The starting design is a 94-residue helical minibinder directed at YcnE, a putative bacterial monooxygenase. As modelled, it has no well-defined seat on the target's surface. Every structure and binding outcome described here is computed rather than measured.

Target sequence: MLMLMGYIHIDPPDIDAFVRDVQAISLSTKAEEGCLFYGITLDDRPTGRFLVAERWRDEAALTAHLARAETLAFLKTWGDRMKGDLQTYAVMEERPGFD

Starting binder sequence: PTKKEEVFEDFVELVDKLFQFFLKFFLKSGLDAEAFREMYKTLAPKLEEELIKMMKREGVELSKEEQEEVKRELRKVLEKKKEEVVRKLEEAAQ

Modelled complex:
């Protein structure tokens, strides 16, 4: 199982556009095979801070998600604009031997 | 440029952002170049199929032979981007 969790920052003027795009992608993402948890939510508006939490059954499920055109388009729009204290990590149930 | 070429170039831009994301993720998580190579084996054919789906959605009609040609061209681009990510991960490990 993979877990991604942390904070990202969006420039405050862009918050409403980001929320709208997150809402659009979250609906389809939650329906994906192997998506166990998916949340990107506004934590502090003055700083543009969002809480990110995702759980994926395995690497194949996350890889399929990241290859989807909808996800690629989201990352093209927001990938370089999610800045500051972005914290991401993978939670592995097993030690190295990832294959 | 043709519609096929426009869609192809647009998709390559999306893939570039994806590979930049993977590089940042792997560096932060301490995952090495070998782990990226293994993920790439699964990722590459999925991206090839996504490109074909995108072309169909954009109204680009492709014969079976043309689909295979487009996938081969994408694979050349993917291999180059993979080697760039691998190189950076290996440099960071030194």
């Amino acid at each position: 199982m993979l877990m991604l969790m942390g904070y990202i920052h969006i420039d405050p003027p862009d918050i409403d556009a980001f929320v709208r795009d997150v809402q659009a992608i979250s609906l389809s993402t939650k329906a994906e095979e192997g998506c166990l948890f998916y949340g990107i939510t506004l934590d502090d508006r003055p700083t543009g801070r969002f809480l990110v939490a995702e759980r994926w059954r395995d690497e194949a499920a996350l890889t399929a998600h990241l290859a989807r055109a909808e996800t690629l388009a989201f990352l093209k729009t927001w990938g370089d604009r999610m800045k500051g204290d972005l914290q991401t990590y993978a939670v592995m149930e097993e030690r190295p031997g990832f294959d | 440029p043709t519609k096929k070429e426009e869609v192809f170039e647009d998709f390559v831009e999306l893939v570039d952002k994806l590979f930049q994301f993977f590089l940042k993720f792997f560096l932060k998580s301490g995952l090495d170049a070998e782990a990226f190579r293994e993920m790439y084996k699964t990722l590459a054919p999925k991206l090839e199929e996504e490109l074909i789906k995108m072309m169909k959605r954009e109204g680009v009609e492709l014969s079976k032979e043309e689909q295979e040609e487009v996938k081969r061209e994408l694979r050349k681009v993917l291999e180059k981007k993979k080697e760039e990510v691998v190189r950076k991960l290996e440099e960071a490990a030194q």

Each variant is made from, and compared with, the reference: the best design so far. All substitutions are in the binder.

## Variant 1: M39→E

When it comes to M39→E, predicted binding gets worse. A hydrophobic side chain on helix 2 becomes acidic, but neither design docks reliably, so contacts cannot explain the decline.

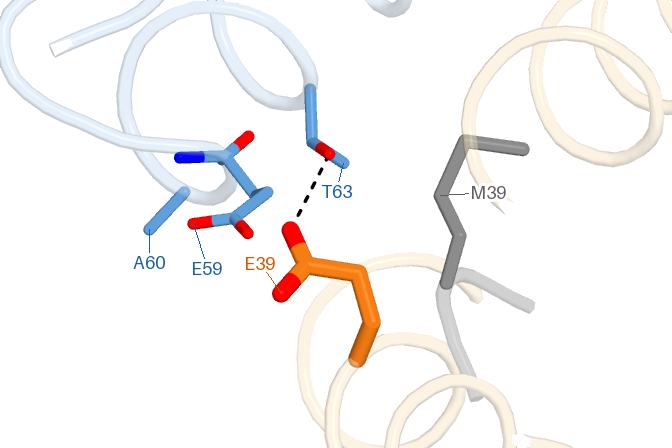
M39→E is shown with the old side chain in gray, the new one in orange, and target E59, A60 and T63 in blue. Dashes in these pictures mark polar contacts in a single prediction; a bond that most other predictions lack is treated as absent in the text.

## Variant 2: E13→R

The E13→R variant's affinity is estimated to be lower than that of the reference. The substitution reverses a charge on helix 1, and the binder's placement remains uncertain.

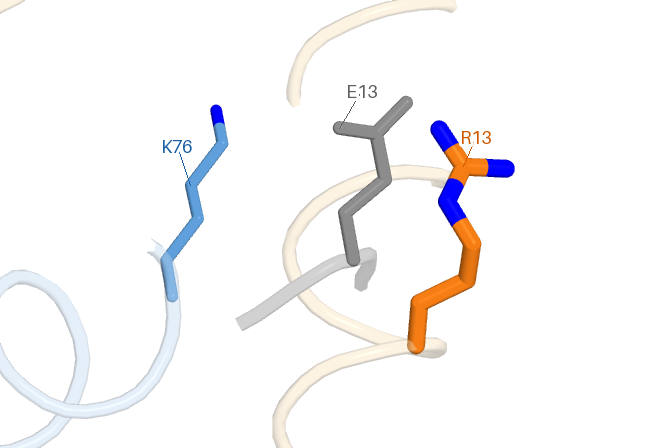
E13→R is shown with target K76.

## Variant 3: F21→L/E50→D

F21→L/E50→D is a predicted loss for binding. Helix 1 gives up an aromatic ring and an acidic side chain on helix 2 shortens, with no dependable contacts to interpret.

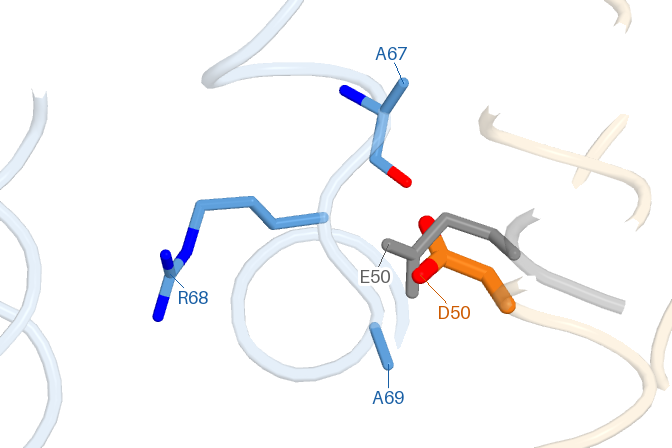
E50→D is shown with target A67, R68 and A69.

## Variant 4: L18→M

Engineered into the reference, L18→M is expected to loosen binding. This helix 1 side chain stays hydrophobic but becomes more flexible. The complex is still poorly defined, and the starting design remains the reference.

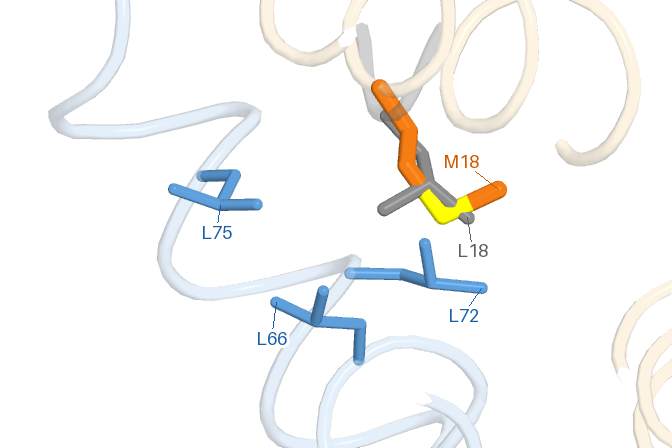
L18→M is shown with target L66, L72 and L75.

## Variant 5: K17→A/F25→L/K28→S

With K17→A/F25→L/K28→S, predicted binding gets far better, and the binder takes up a definite position. Along helix 1, A17 rests against target K76, and L25 against target L86, Q87 and T88. Binder S28 touches target D85 and hydrogen-bonds to the backbone of target L86.

All three new side chains are smaller, which plausibly lets the helix approach both a target helix and the neighbouring strand. No single substitution can take the credit. This variant becomes the reference.

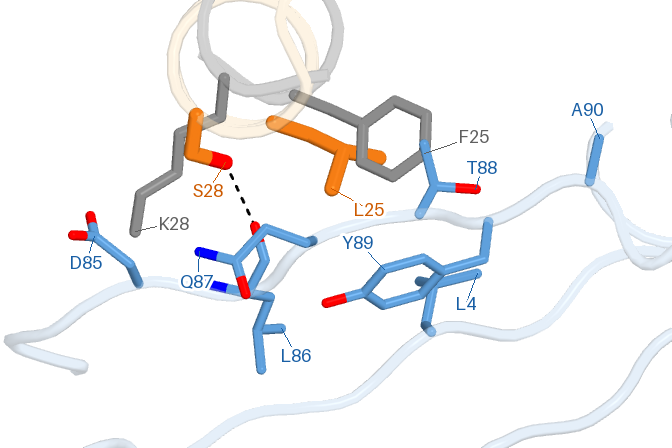
F25→L/K28→S is shown with target L4 and D85 through A90.

## Variant 6: L14→V/K46→Y

The estimated affinity of L14→V/K46→Y is far below that of the reference. Binder L14 lies against target L72 and K76, while K46, on helix 2, meets target T63 and A64. With a shorter valine and a bulky tyrosine in their places, the defined docking disappears. Either could be responsible.

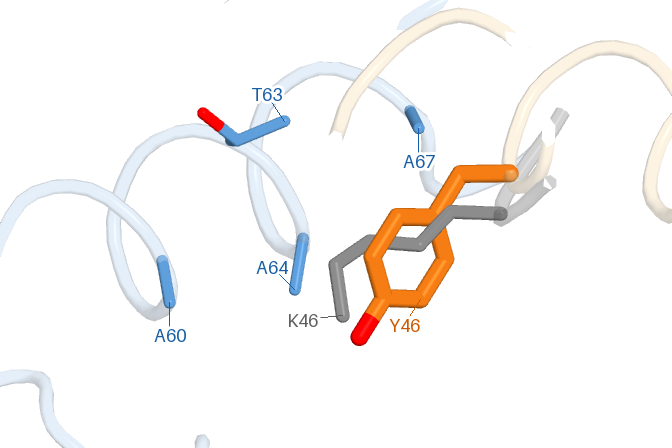
K46→Y is shown with target A60, T63, A64 and A67.

## Variant 7: E50→D

E50→D alone is a large predicted loss for binding. Binder E50 sits against target R68 and A69 and hydrogen-bonds to the latter's backbone, despite the like charge of target E70 nearby. With aspartate, the binder no longer docks reliably. Since the charge is unchanged, glutamate's extra reach probably matters.

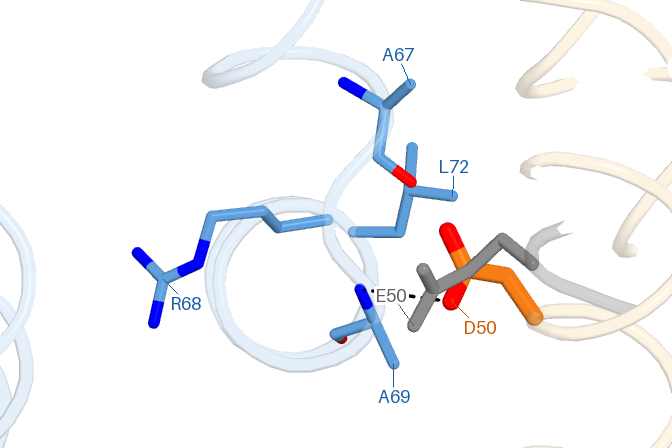
E50→D is shown with target A67, R68, A69 and L72.

## Variant 8: L18→F/S28→N

Introduced into the reference, L18→F/S28→N greatly loosens modelled binding. Binder F18 reaches target L66 and L75 as well as L72, but N28 loses serine's contact with target D85 and its bond to the target L86 backbone. Binder L25 and S29 also release target T88. Extra packing on the target's helices apparently fails to repay a weaker hold on its strand.

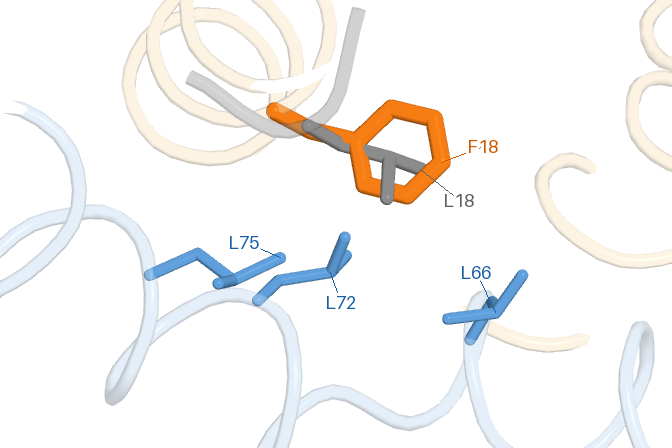
L18→F is shown with target L66, L72 and L75.

## Variant 9: L14→M

With L14→M, predicted binding gets better. Methionine keeps the contacts with target L72 and K76 and adds target A73. Nearby, binder E13 now leans on target K76, and binder A17 and L18 reach target L75, although binder M39 leaves target T63. An unbranched, flexible side chain may let helix 1 settle more closely. This variant becomes the reference.

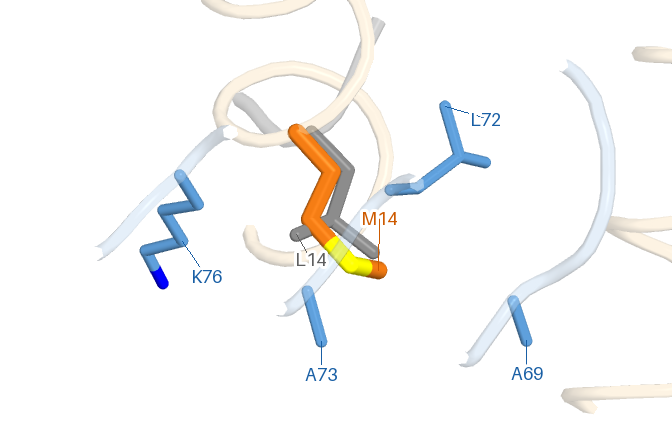
L14→M is shown with target A69, L72, A73 and K76.

## Variant 10: S29→N

The S29→N variant's affinity is estimated to be close to that of the reference. On helix 1, asparagine keeps serine's hydrogen bond to the target T88 backbone and adds bonds and packing along target L86 to T88. However, binder F21 loses target L86, and binder L25 loses target L4 and Q87. The changes seem to cancel, and S29 is retained.

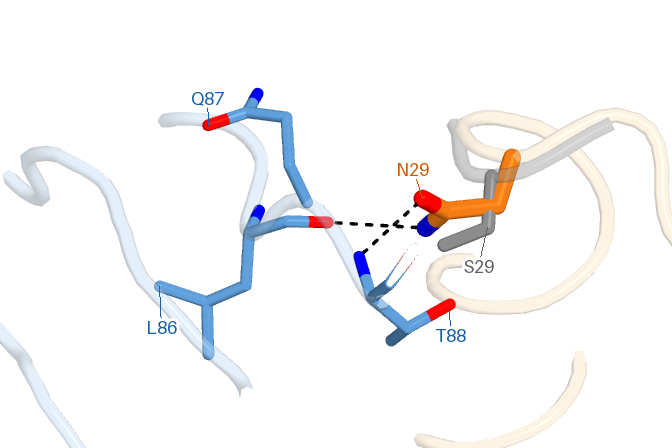
S29→N is shown with target L86, Q87 and T88.

## Variant 11: F11→A/S29→T/E50→S

F11→A/S29→T/E50→S amounts to a large loss in computed binding. On helix 1, A11 cannot reach target L72 as phenylalanine does, and T29 loses the bond to target T88. Binder S50 bonds to the backbone of target A67 instead of A69. A new salt bridge between binder R57 and target E70 evidently does not offset these disruptions.

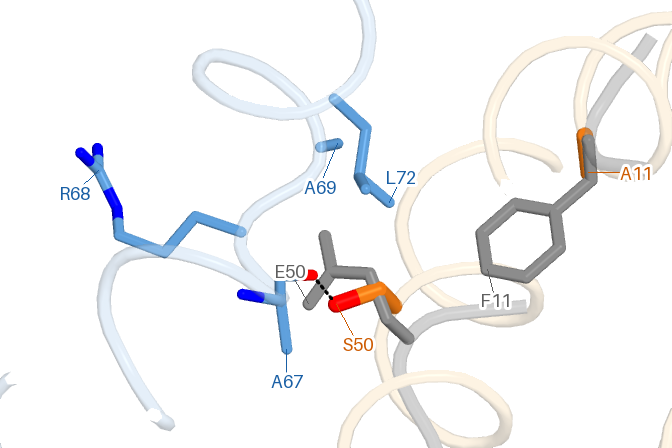
F11→A/E50→S is shown with target A67, R68, A69 and L72.

## Variant 12: L25→F/S29→H

Built into the reference, L25→F/S29→H is predicted to loosen binding sharply. Binder L25 nestles among target L4, L86, Q87 and T88, whereas phenylalanine only grazes L86 and T88. Histidine shifts the hydrogen bond at position 29 from the backbone of target T88 to that of L86. The strand may accommodate rings poorly here, consistent with variant 5, though neither comparison isolates position 25.

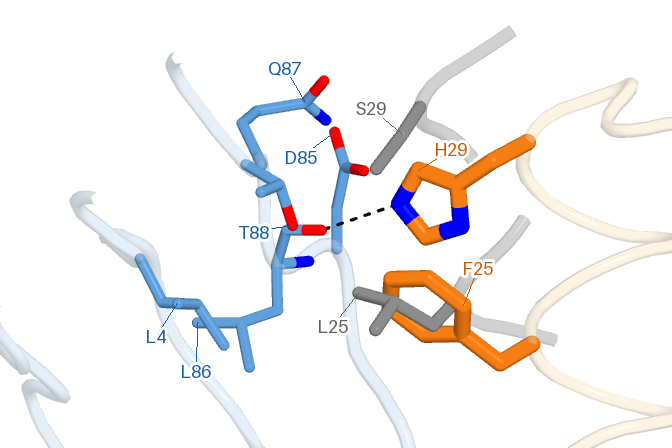
L25→F/S29→H is shown with target L4 and D85 through T88.

## Variant 13: F11→M/L47→F

In the case of F11→M/L47→F, predicted binding gets far worse. Position 11 still touches target L72, and position 47, on helix 2, still touches target A67 and L72, so their direct contacts do not explain the result. Binder F21 trades target L86 for G79 and M82, suggesting that the binder shifts.

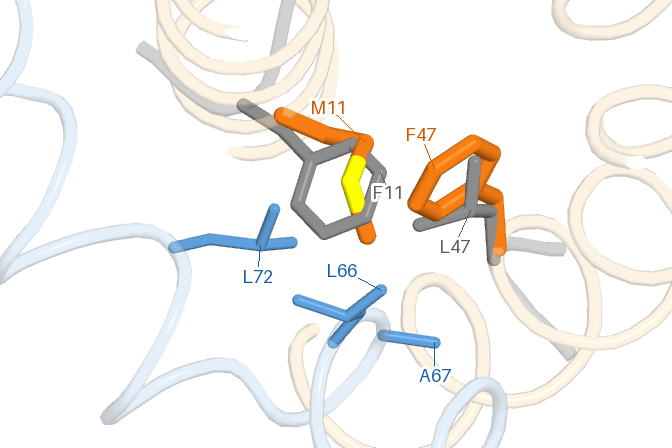
F11→M/L47→F is shown with target L66, A67 and L72.

## Variant 14: K46→Q/E50→M

The affinity of K46→Q/E50→M is estimated to be much lower than the reference's. Binder Q46 leaves target T63 and A64 and merely brushes target A67, A69 and L72. Binder M50 meets target L72, but lacks the carboxylate that bonds to the target A69 backbone. Helix 2 appears to slip without its two charged side chains.

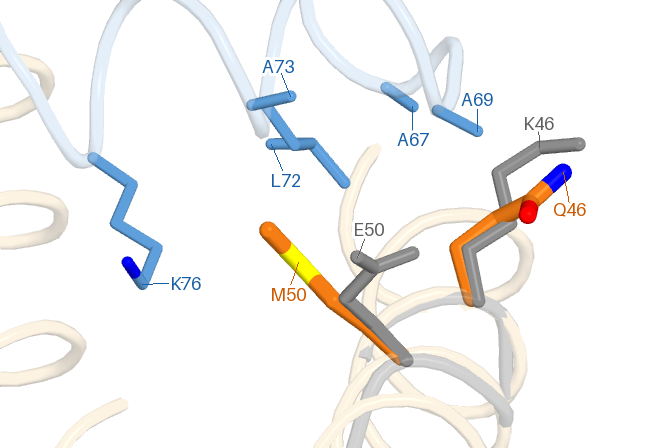
K46→Q/E50→M is shown with target A67, A69, L72, A73 and K76, the old binder superimposed on the new pose.

## Variant 15: F21→I

By prediction, F21→I is a major loss for binding. The phenylalanine ring spans target L66, L75 and L86, linking the helices to the strand. Isoleucine contacts only target G79, and binder L25 loses target L4. Hydrophobicity alone seems insufficient without the ring's size and shape.

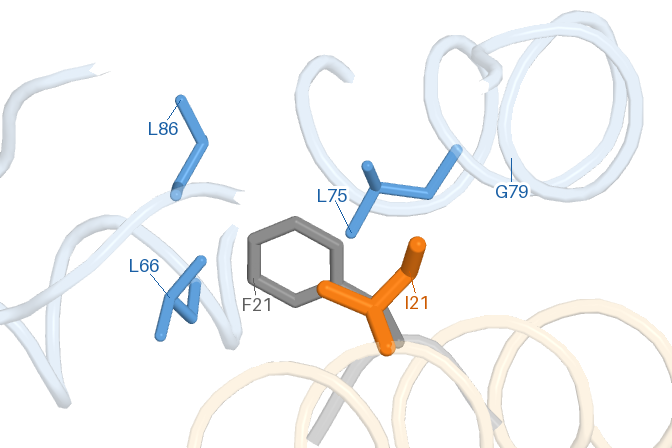
F21→I is shown with target L66, L75, G79 and L86.

## Variant 16: E13→D/M14→T

Placed in the reference, E13→D/M14→T is expected to weaken binding greatly. Binder E13 forms a salt bridge with target K76, which the shorter aspartate scarcely reaches. Binder T14 keeps target L72 and K76 but loses A73. Variant 6 also places a β-branched residue here, hinting that this shape fits poorly, although both cases include a second substitution.

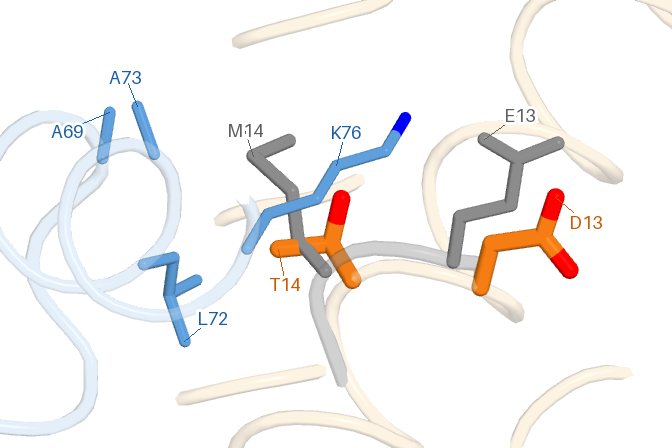
E13→D/M14→T is shown with target A69, L72, A73 and K76.

## Variant 17: L18→W

With L18→W, modelled binding gets far worse. Tryptophan keeps target L72 and hydrogen-bonds to the target L66 backbone, but gives up target L75. Binder A17, F21 and L25 lose target L75, L86 and L4, respectively. The large indole probably props helix 1 away from the surface.

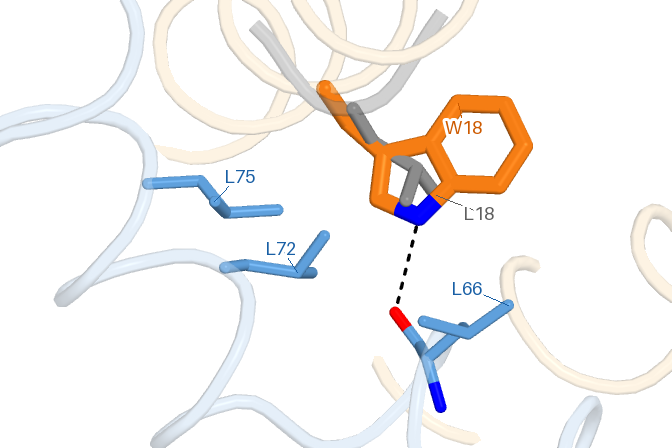
L18→W is shown with target L66, L72 and L75.

## Variant 18: Q20→K/F22→L

The Q20→K/F22→L variant's affinity is estimated to be higher than that of the reference. On helix 1, Q20 has no lasting target contact, whereas K20 forms a salt bridge with target D80. Binder L22 only skims target L66, against which F22 rests. The charge pair is a plausible source of the gain, but the two substitutions are not separated. Both are carried forward.

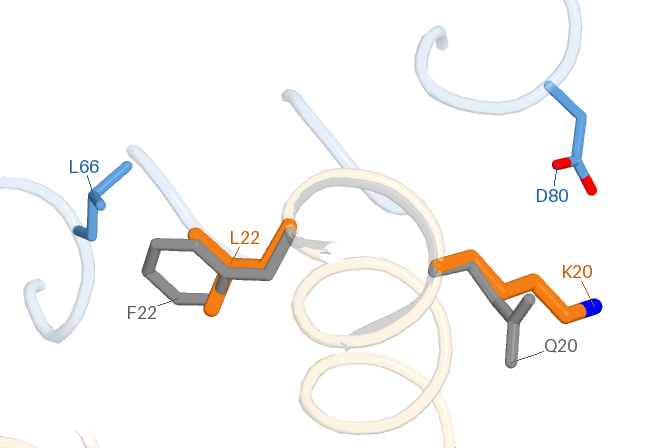
Q20→K/F22→L is shown with target L66 and D80.

## What the target favors

Variant 18 is the best design overall, with far better predicted binding than the start. It carries L14→M/K17→A/Q20→K/F22→L/F25→L/K28→S.

Final binder sequence: PTKKEEVFEDFVEMVDALFKFLLKLFLSSGLDAEAFREMYKTLAPKLEEELIKMMKREGVELSKEEQEEVKRELRKVLEKKKEEVVRKLEEAAQ

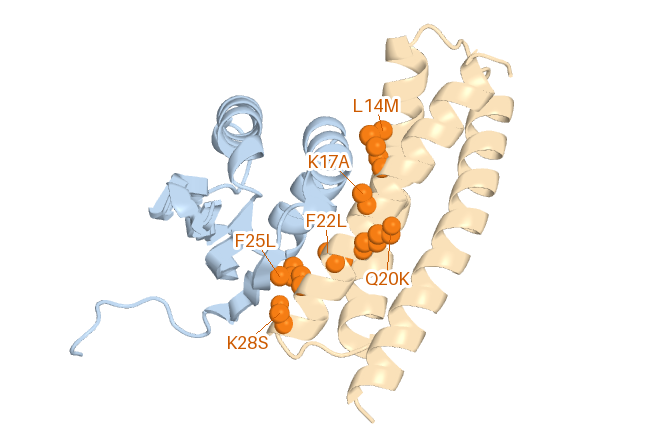
The final complex is shown with the target in pale blue, the binder in pale orange, and side chains that differ from the start as orange spheres.

The predictions favor a closely fitted hydrophobic face on helix 1. Binder F11, M14, A17 and L18 cover the patch around target L72, L75 and K76, and F21 bridges target L75 and L86. Single substitutions support flexible methionine at 14, leucine at 18 and an aromatic ring at 21. Against the target strand from D85 to T88, the favored combination is leucine at 25 with small hydrogen-bonding serines at 28 and 29, although asparagine is tolerated at 29.

Around this core, the models favor complementary charges, pairing binder E13 with target K76 and binder K20 with target D80. On helix 2, M39, T42, L43 and K46 gather around target T63, L47 meets target A67 and L72, and a full-length glutamate at 50 reaches the target A69 backbone.

The predictions argue most directly against isoleucine at 21, aspartate at 50 and tryptophan at 18. Combined substitutions also suggest avoiding β-branching at 14 and extra bulk at 17, 25, 28 and 47. On this surface, a new contact is unlikely to improve predicted binding if it displaces the packing around it.